# Antibody Fv variants against a DUF3077 domain-containing protein

The target is a DUF3077 domain-containing protein from Pseudomonadaceae. Its site consists mainly of strands, with adjoining helices and loops.

Target sequence: MTEWVISYQKDNNTSTLDMNHDGRPSIEQATAFLLGWVRQNLPAGEYGAARDQHGDASSTELLRRYGITLSGIAEK

Starting Fv: VH: EVQLVQSGAEVKKPGESLKISCKGSGYSFSYYTIGWVRQMPGKGLEWMGMIFPNLSNIYYSEKFKVQVTISADKSISTAYLQWSSLKASDTAMYYCARVEYSTYNAYAYWGQGTLVTVSS VL: DIVMTQTPLSLSVTPGQPASISCRSSQSVVDRNGYTFLHWYLQKPGQSPQLLIYEVSKRASGVPDRFSGSGSGTDFTLKISRVEAEDVGVYYCMQDLQAPYTFGQGTKVEIK

Structure prediction before any mutation:
Amino acid sequence: MTEWVISYQKDNNTSTLDMNHDGRPSIEQATAFLLGWVRQNLPAGEYGAARDQHGDASSTELLRRYGITLSGIAEK
Amino acid sequence: EVQLVQSGAEVKKPGESLKISCKGSGYSFSYYTIGWVRQMPGKGLEWMGMIFPNLSNIYYSEKFKVQVTISADKSISTAYLQWSSLKASDTAMYYCARVEYSTYNAYAYWGQGTLVTVSS
Amino acid sequence: DIVMTQTPLSLSVTPGQPASISCRSSQSVVDRNGYTFLHWYLQKPGQSPQLLIYEVSKRASGVPDRFSGSGSGTDFTLKISRVEAEDVGVYYCMQDLQAPYTFGQGTKVEIK
Repeated sequence: MTEWVISYQKDNNTSTLDMNHDGRPSIEQATAFLLGWVRQNLPAGEYGAARDQHGDASSTELLRRYGITLSGIAEK
Repeated sequence: EVQLVQSGAEVKKPGESLKISCKGSGYSFSYYTIGWVRQMPGKGLEWMGMIFPNLSNIYYSEKFKVQVTISADKSISTAYLQWSSLKASDTAMYYCARVEYSTYNAYAYWGQGTLVTVSS
Repeated sequence: DIVMTQTPLSLSVTPGQPASISCRSSQSVVDRNGYTFLHWYLQKPGQSPQLLIYEVSKRASGVPDRFSGSGSGTDFTLKISRVEAEDVGVYYCMQDLQAPYTFGQGTKVEIK
């Protein structure tokens, strides 16, 4: 298990979260981990345009409900 | 191989419009933020703003917010910087740059630059 | 906005001698978890900027170990242990903790 630093942007600021994973997490794995943590720890709201088309569901929920975009996956 | 290829040098007159481009290749374009950086002749680097192409999420530096429009077309992996009415003070080199996840969002990849000259 | 201030703005160095560049931020560039969003770029004459050091002290791929970065909070230093002719250019510190992202004014390094 290696510790990884997941970076994200919210409200014009960069924030981080630590993730344990064997090997470098994929973008999908990091996004799912971030969303799981965000659902439990940050307040939801309305941040995106209504009824927009979509990319993958996790990225869309992060942006539209929490105003969050994934921005980094670095080794600790 | 990640590459950012910018459109060629431009010579324009004040009041004209201009749209310059930055085409990304060798990576999944929509997942990576592209920033735009200005360098006036003999001056330092100035961050202008950025776009996350997946959802066209854009941030502008306040200095440039009314001066330029940032956009992207995911279908051709291209980011744009656009002026509706150029001024002589817009004469500069313009770079696009891509963040790299493994380097703490640092700009690890840069385009070659587009020189924009605005003179009468 | 976080203002980044470099000193000196110009540096003339005898080949093989060390060089040191200071960068100060007007407010902390450290996030809530203690990670520092401070990077260094080099722009060689006639070239695009290139990433040199990320997250204070980590060298980008291909960067020689004569380059080192240090510092914390608001006070950062880039050192070149033995300046070579290829190190000529303008060095910029940059923060990306808080948008708008900001660069220092640049430090021009020349060979004497």

All structures and effects come from a prediction model, and none is measured in the laboratory. Numbering is sequential along each chain, not by an antibody scheme. Binder residues are marked heavy-chain or light-chain, and unmarked numbered residues belong to the target. Each mutant is built on and compared with the running best, initially the starting Fv.

## 1. Heavy-chain Y31->H + light-chain F37->I

The tyrosine rests against I27, and the phenylalanine against T14 and T16. The predicted change in binding is a large decrease. No reliable pose emerges, but either smaller side chain may cover its patch less well.

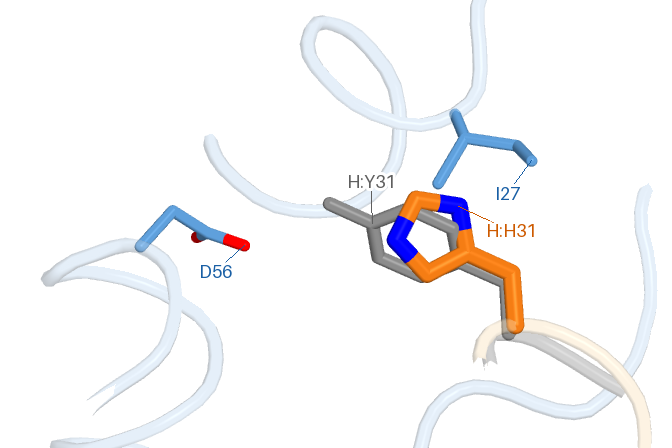
Heavy-chain Y31->H is overlaid on the earlier pose near I27 and D56, with the old side chain gray, the new one orange and target residues blue. Only one of the repeated predictions is pictured each time, with dashes for its possible hydrogen bonds; some don't hold up in repeat predictions, and the text doesn't count them.

## 2. Light-chain D96->E + light-chain Y101->F

The aspartate's backbone hydrogen-bonds to T14, and the tyrosine bonds to Q9. This pair leaves predicted affinity about unchanged and is not kept. Glutamate retains the backbone bond, phenylalanine only grazes Q9 and T14, and light-chain Q98 loses its bond to N13. The tyrosine hydroxyl appears dispensable.

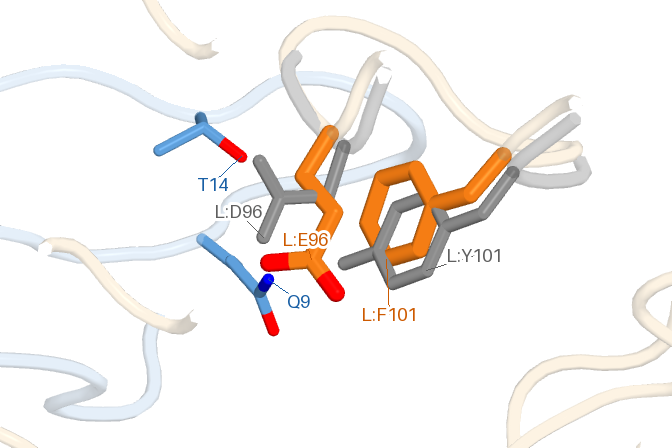
Light-chain D96->E + light-chain Y101->F is shown with Q9 and T14.

## 3. Heavy-chain L55->S + heavy-chain Y101->T

The leucine touches L63, while the tyrosine lies across I27 and L70 through I73, sharing a backbone bond with I73. The mutant is computed to be strongly destabilizing for binding. Its placement is uncertain, but two small polar residues probably give up too much hydrophobic surface.

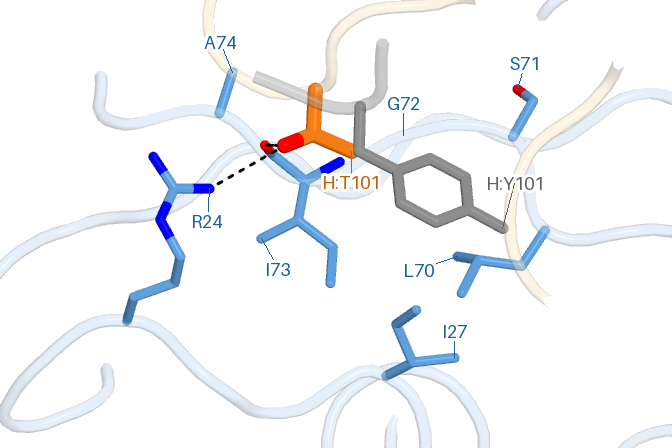
Heavy-chain Y101->T is shown with R24, I27 and L70 through A74.

## 4. Heavy-chain S102->I + heavy-chain N105->T

The serine brushes R24, I73 and A74, and the asparagine sits against S71. Predicted binding falls sharply. Beta-branched residues might distort CDR-H3, although there is no dependable structure to check this against.

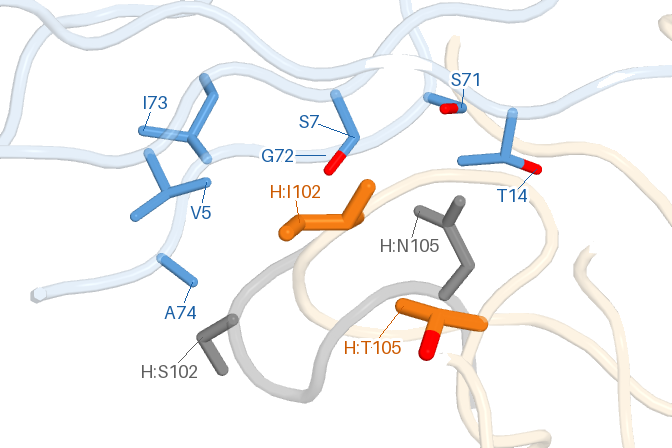
Heavy-chain S102->I + heavy-chain N105->T is overlaid on the earlier pose near S71 through A74.

## 5. Heavy-chain Y32->H + light-chain Y35->N

The heavy-chain tyrosine contacts I27, while the light-chain one covers V5 and T16 and hydrogen-bonds to D18. The substitutions greatly lower predicted affinity. The pose is unresolved, though asparagine is probably too short to provide both the packing and the bond.

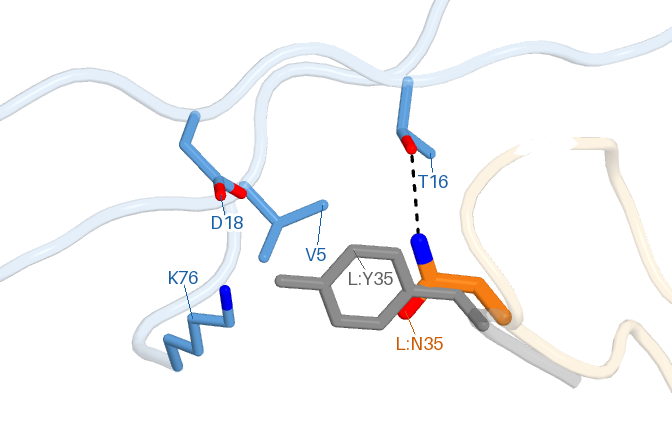
Light-chain Y35->N is shown with V5, T16 and D18.

## 6. Heavy-chain Y59->R + light-chain D31->L

The tyrosine touches N12, and the aspartate hydrogen-bonds to the side chain and backbone of T16. The computed verdict is a severe destabilization of binding, without a trustworthy pose. Leucine cannot replace those bonds, but the new arginine may also contribute.

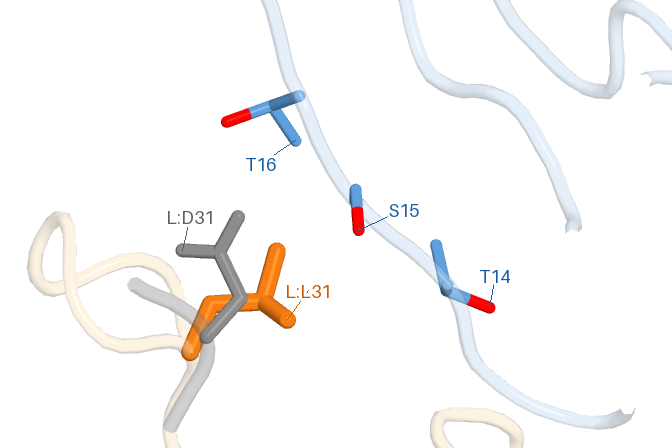
Light-chain D31->L is shown with T14, S15 and T16.

## 7. Heavy-chain Y101->F + light-chain N33->D

The tyrosine spans I27 and L70 through I73, and the asparagine bonds to the side chain and backbone of T16. Modelled binding decreases greatly, and the new contacts cannot be assigned. Aspartate removes a hydrogen-bond donor and adds charge beside light-chain D31, a plausible cost that cannot be separated from the lost tyrosine hydroxyl.

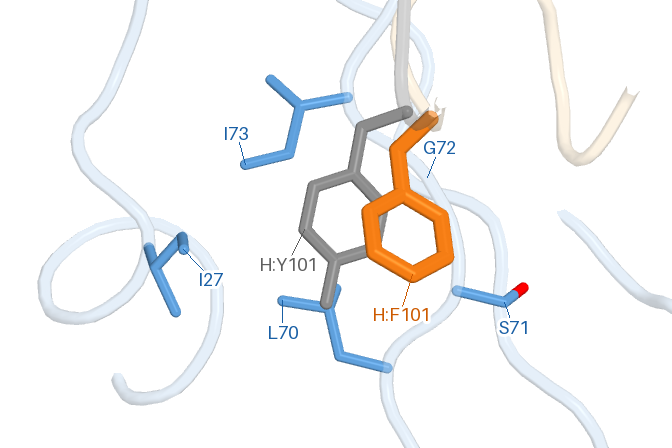
Heavy-chain Y101->F is overlaid on the earlier pose near I27 and L70 through I73.

## 8. Heavy-chain N54->S + heavy-chain Y59->F

The asparagine skims G55 and S59, and the tyrosine meets N12. This pair lowers predicted affinity, so the starting Fv remains the running best. Without a reliable pose, the contacts offer no explanation.

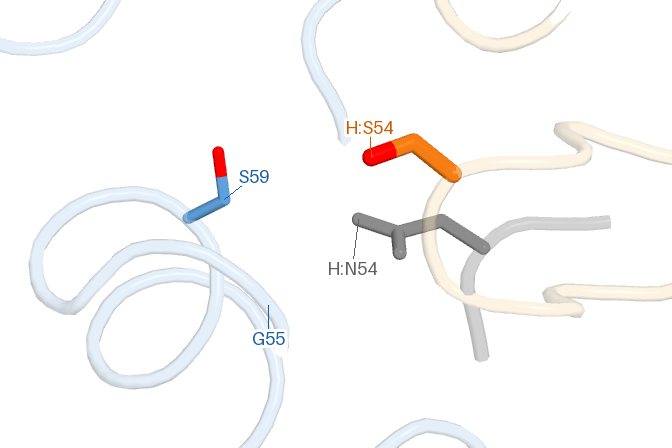
Heavy-chain N54->S is shown with G55 and S59.

## 9. Heavy-chain Y101->L + light-chain D96->V

The tyrosine covers I27 and L70 through I73, and the aspartate's backbone bonds to T14. The mutant is predicted to stabilize binding and becomes the running best. Leucine packs against I27, S71 and G72, both positions keep their backbone bonds, and heavy-chain L55 gains contact with S59. A compact hydrophobic residue may fit this strand better, or removing the aspartate's charge may help.

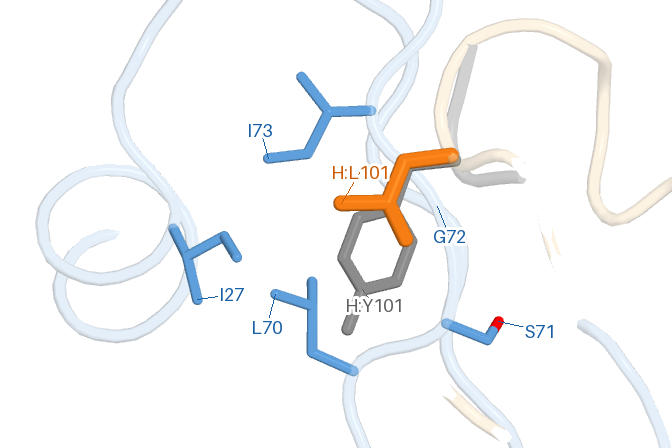
Heavy-chain Y101->L is shown with I27 and L70 through I73.

## 10. Heavy-chain T33->F + light-chain Y101->N

The threonine has no persistent target contact, and the tyrosine hydrogen-bonds to Q9. The predicted change in binding is a large increase, and both substitutions are carried forward. Phenylalanine reaches Q9, T69 and S71, while asparagine makes no lasting contact. Heavy-chain Y31 and heavy-chain N54 gain bonds to D56, and heavy-chain M50 meets Q9. The ring probably fills a gap, though its effect is not isolated.

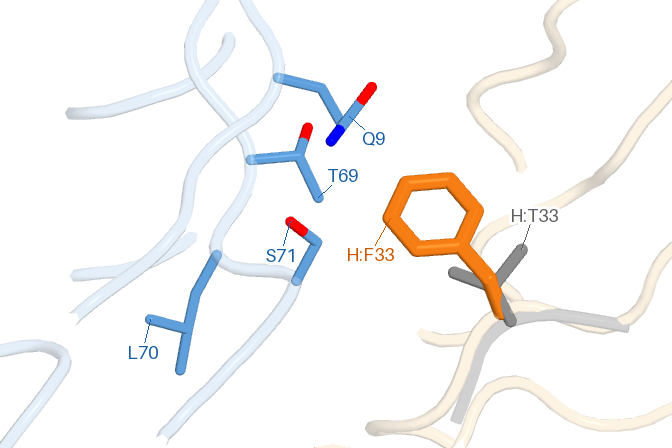
Heavy-chain T33->F is shown with Q9 and T69 through S71.

## 11. Heavy-chain S56->Q + heavy-chain Y104->L

The serine lacks a steady partner, while the tyrosine covers V5 and A74 and bonds to the E75 backbone. The pair keeps modelled affinity about level and is set aside. Leucine only grazes V5 and A74, and heavy-chain L101 loses packing against I73. New contacts may compensate: glutamine meets R51, and heavy-chain N105 bonds to S7.

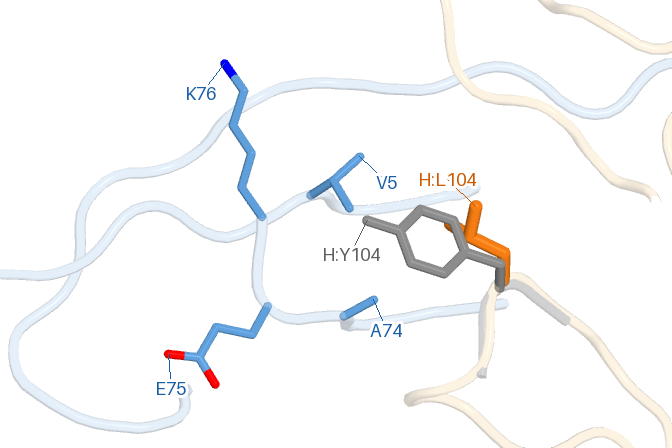
Heavy-chain Y104->L is shown with V5, A74 and E75.

## 12. Heavy-chain Y104->W + light-chain A99->L

The tyrosine contacts V5, A74 and E75, and the alanine touches N12 and shares a backbone bond with it. The computed effect on binding is stabilizing, making this the running best. Tryptophan covers V5 and A74 without the E75 bond, and leucine keeps N12 while adding Q9. Elsewhere, heavy-chain packing grows at T60 and S71 but recedes at Q9, and heavy-chain Y31 loses its D56 bond. The larger nonpolar surfaces plausibly outweigh these losses.

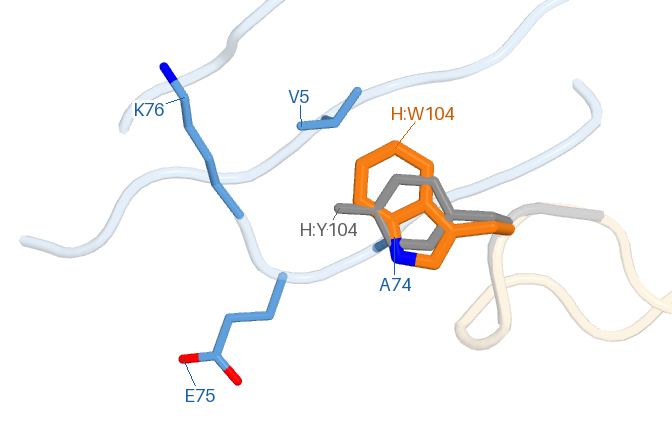
Heavy-chain Y104->W is shown with V5, A74 and E75.

## 13. Heavy-chain F33->W + heavy-chain W104->Y

The phenylalanine lies on T69 and S71, and the tryptophan on V5 and A74. Predicted binding decreases. Both new rings keep those partners and add bonds to the L70 and E75 backbones, respectively. However, heavy-chain L55 loses A50 and heavy-chain L101 loses S71, suggesting that fit matters more here than extra hydrogen bonds.

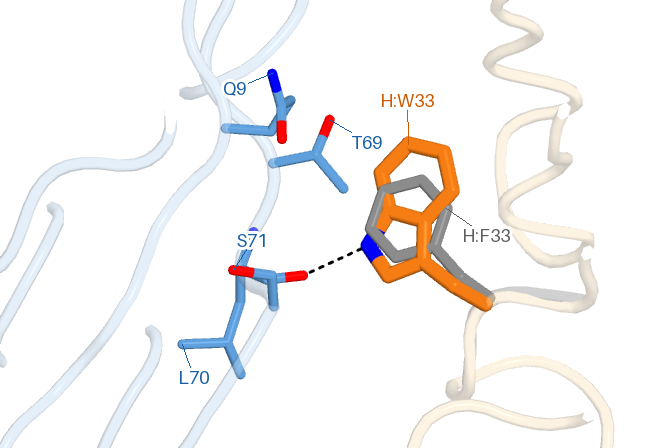
Heavy-chain F33->W is shown with Q9 and T69 through S71.

## 14. Light-chain D31->F + light-chain N33->D

Both original residues hydrogen-bond to T16. Replacing them lowers predicted affinity. Phenylalanine lies against S15 and T16, and light-chain L97 gains packing with T14, but the new aspartate disengages. Nonpolar contact seems a poor replacement for the bonds around T16.

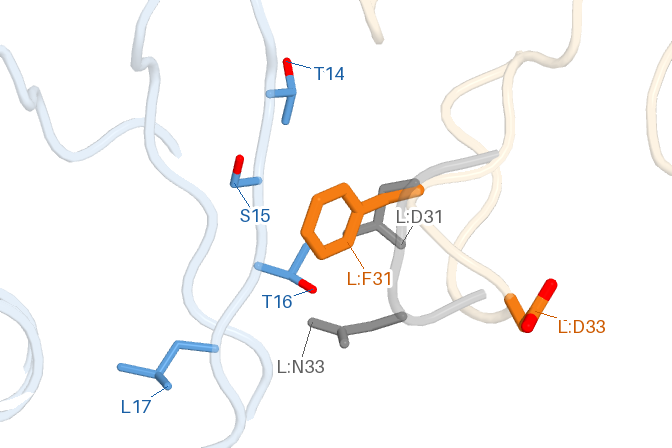
Light-chain D31->F + light-chain N33->D is shown with T14 through L17.

## 15. Heavy-chain I58->E + light-chain L99->T

The isoleucine brushes R51, and the leucine contacts Q9 and N12. The mutant is computed to be roughly neutral for binding and is not retained. Glutamate forms no salt bridge with R51. Threonine keeps the backbone bond to N12 and trades Q9 packing for another N12 bond, apparently an even exchange.

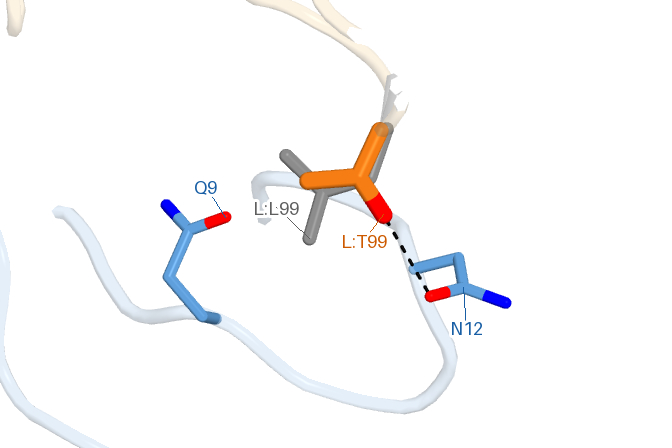
Light-chain L99->T is shown with Q9 and N12.

## 16. Heavy-chain N54->F + heavy-chain N57->K

The first asparagine bonds to D56, while the second touches L63 and bonds to T69. Modelled binding declines. Phenylalanine meets G55, S59 and T60, and lysine keeps L63, but both hydrogen bonds vanish. Short amides probably suit these polar partners better.

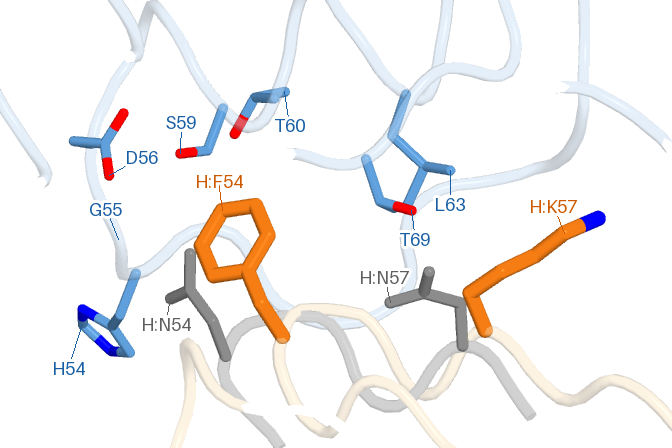
Heavy-chain N54->F + heavy-chain N57->K is shown with D56, S59, T60, L63 and T69.

## 17. Heavy-chain L55->Y + light-chain N33->T

The leucine nestles among A50, S59, T60 and L63, with backbone bonds to R51 and D52, and the asparagine bonds to T16. This pair sharply lowers predicted affinity. Tyrosine bonds to S59 and T60 but loses A50 and the backbone pairing, and heavy-chain N54 releases D56. Threonine bonds only to the side chain of T16, losing its backbone. The bulky ring may displace CDR-H2, though either substitution could be costly.

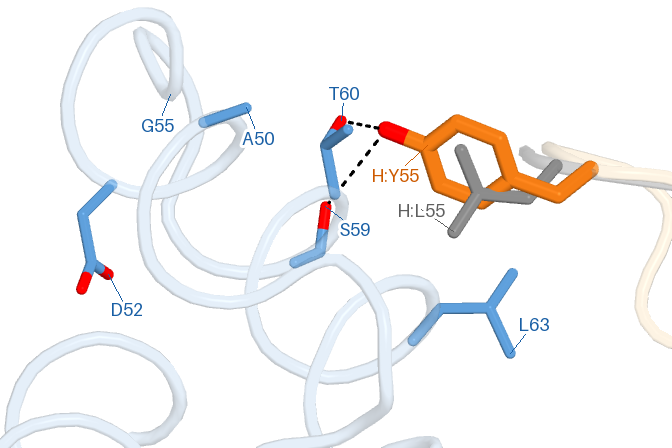
Heavy-chain L55->Y is shown with A50, D52, S59, T60 and L63.

## 18. Heavy-chain F33->T + heavy-chain L101->Y

The phenylalanine covers T69 and S71, and the leucine covers I27 and S71 through I73. Restoring the starting residues is predicted to be strongly destabilizing for binding. Threonine loses touch with the target, and CDR-H2 loses contacts with Q9, A50 and D56. Tyrosine keeps leucine's partners and adds L70, so the missing phenylalanine is the likelier cause.

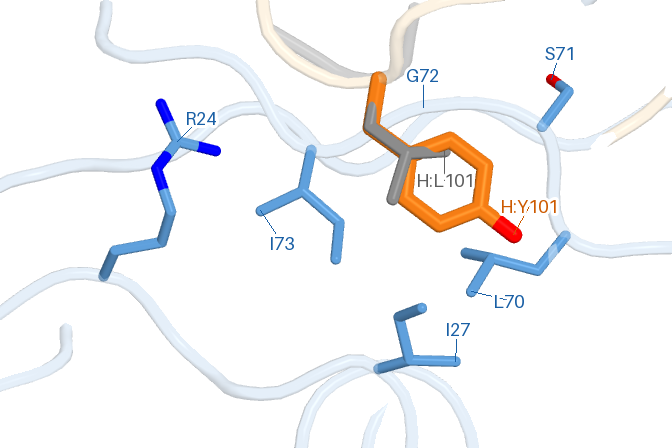
Heavy-chain L101->Y is shown with I27 and L70 through I73.

## The final design and what the target favors

Mutant 12 is the best overall, with far stronger predicted binding than the start. It carries heavy-chain T33->F + Y101->L + Y104->W and light-chain D96->V + A99->L + Y101->N.

Final Fv: VH: EVQLVQSGAEVKKPGESLKISCKGSGYSFSYYFIGWVRQMPGKGLEWMGMIFPNLSNIYYSEKFKVQVTISADKSISTAYLQWSSLKASDTAMYYCARVELSTWNAYAYWGQGTLVTVSS VL: DIVMTQTPLSLSVTPGQPASISCRSSQSVVDRNGYTFLHWYLQKPGQSPQLLIYEVSKRASGVPDRFSGSGSGTDFTLKISRVEAEDVGVYYCMQVLQLPNTFGQGTKVEIK

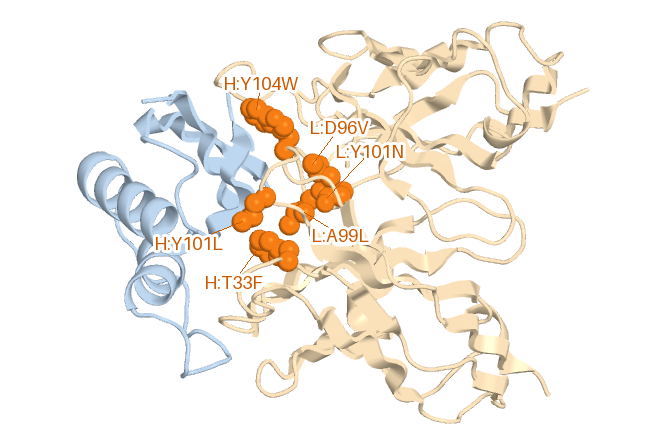
The final complex is shown with the target pale blue, the binder pale orange and side chains that differ from the start as orange spheres.

Because substitutions come in pairs, preferences at single positions are inferences. The predictions favor hydrophobic cover of the strands: heavy-chain F33 over T69 and S71, heavy-chain L101 between I27 and G72, and heavy-chain W104 over V5 and A74. In CDR-H2, they favor a compact heavy-chain L55 against the helix, flanked by short amides bonding to D56 and T69.

Around T16, they favor polar light-chain D31 and light-chain N33, alongside aromatic light-chain Y35 and light-chain F37. Light-chain positions 96 and 99 bond through their backbones and accept varied side chains. The predictions disfavor shrinking the aromatics at heavy-chain 31 and 32 or light-chain 35 and 37, placing a bulky ring at heavy-chain 55, and trading the hydrogen bonds to T16, D56 and T69 for nonpolar contact.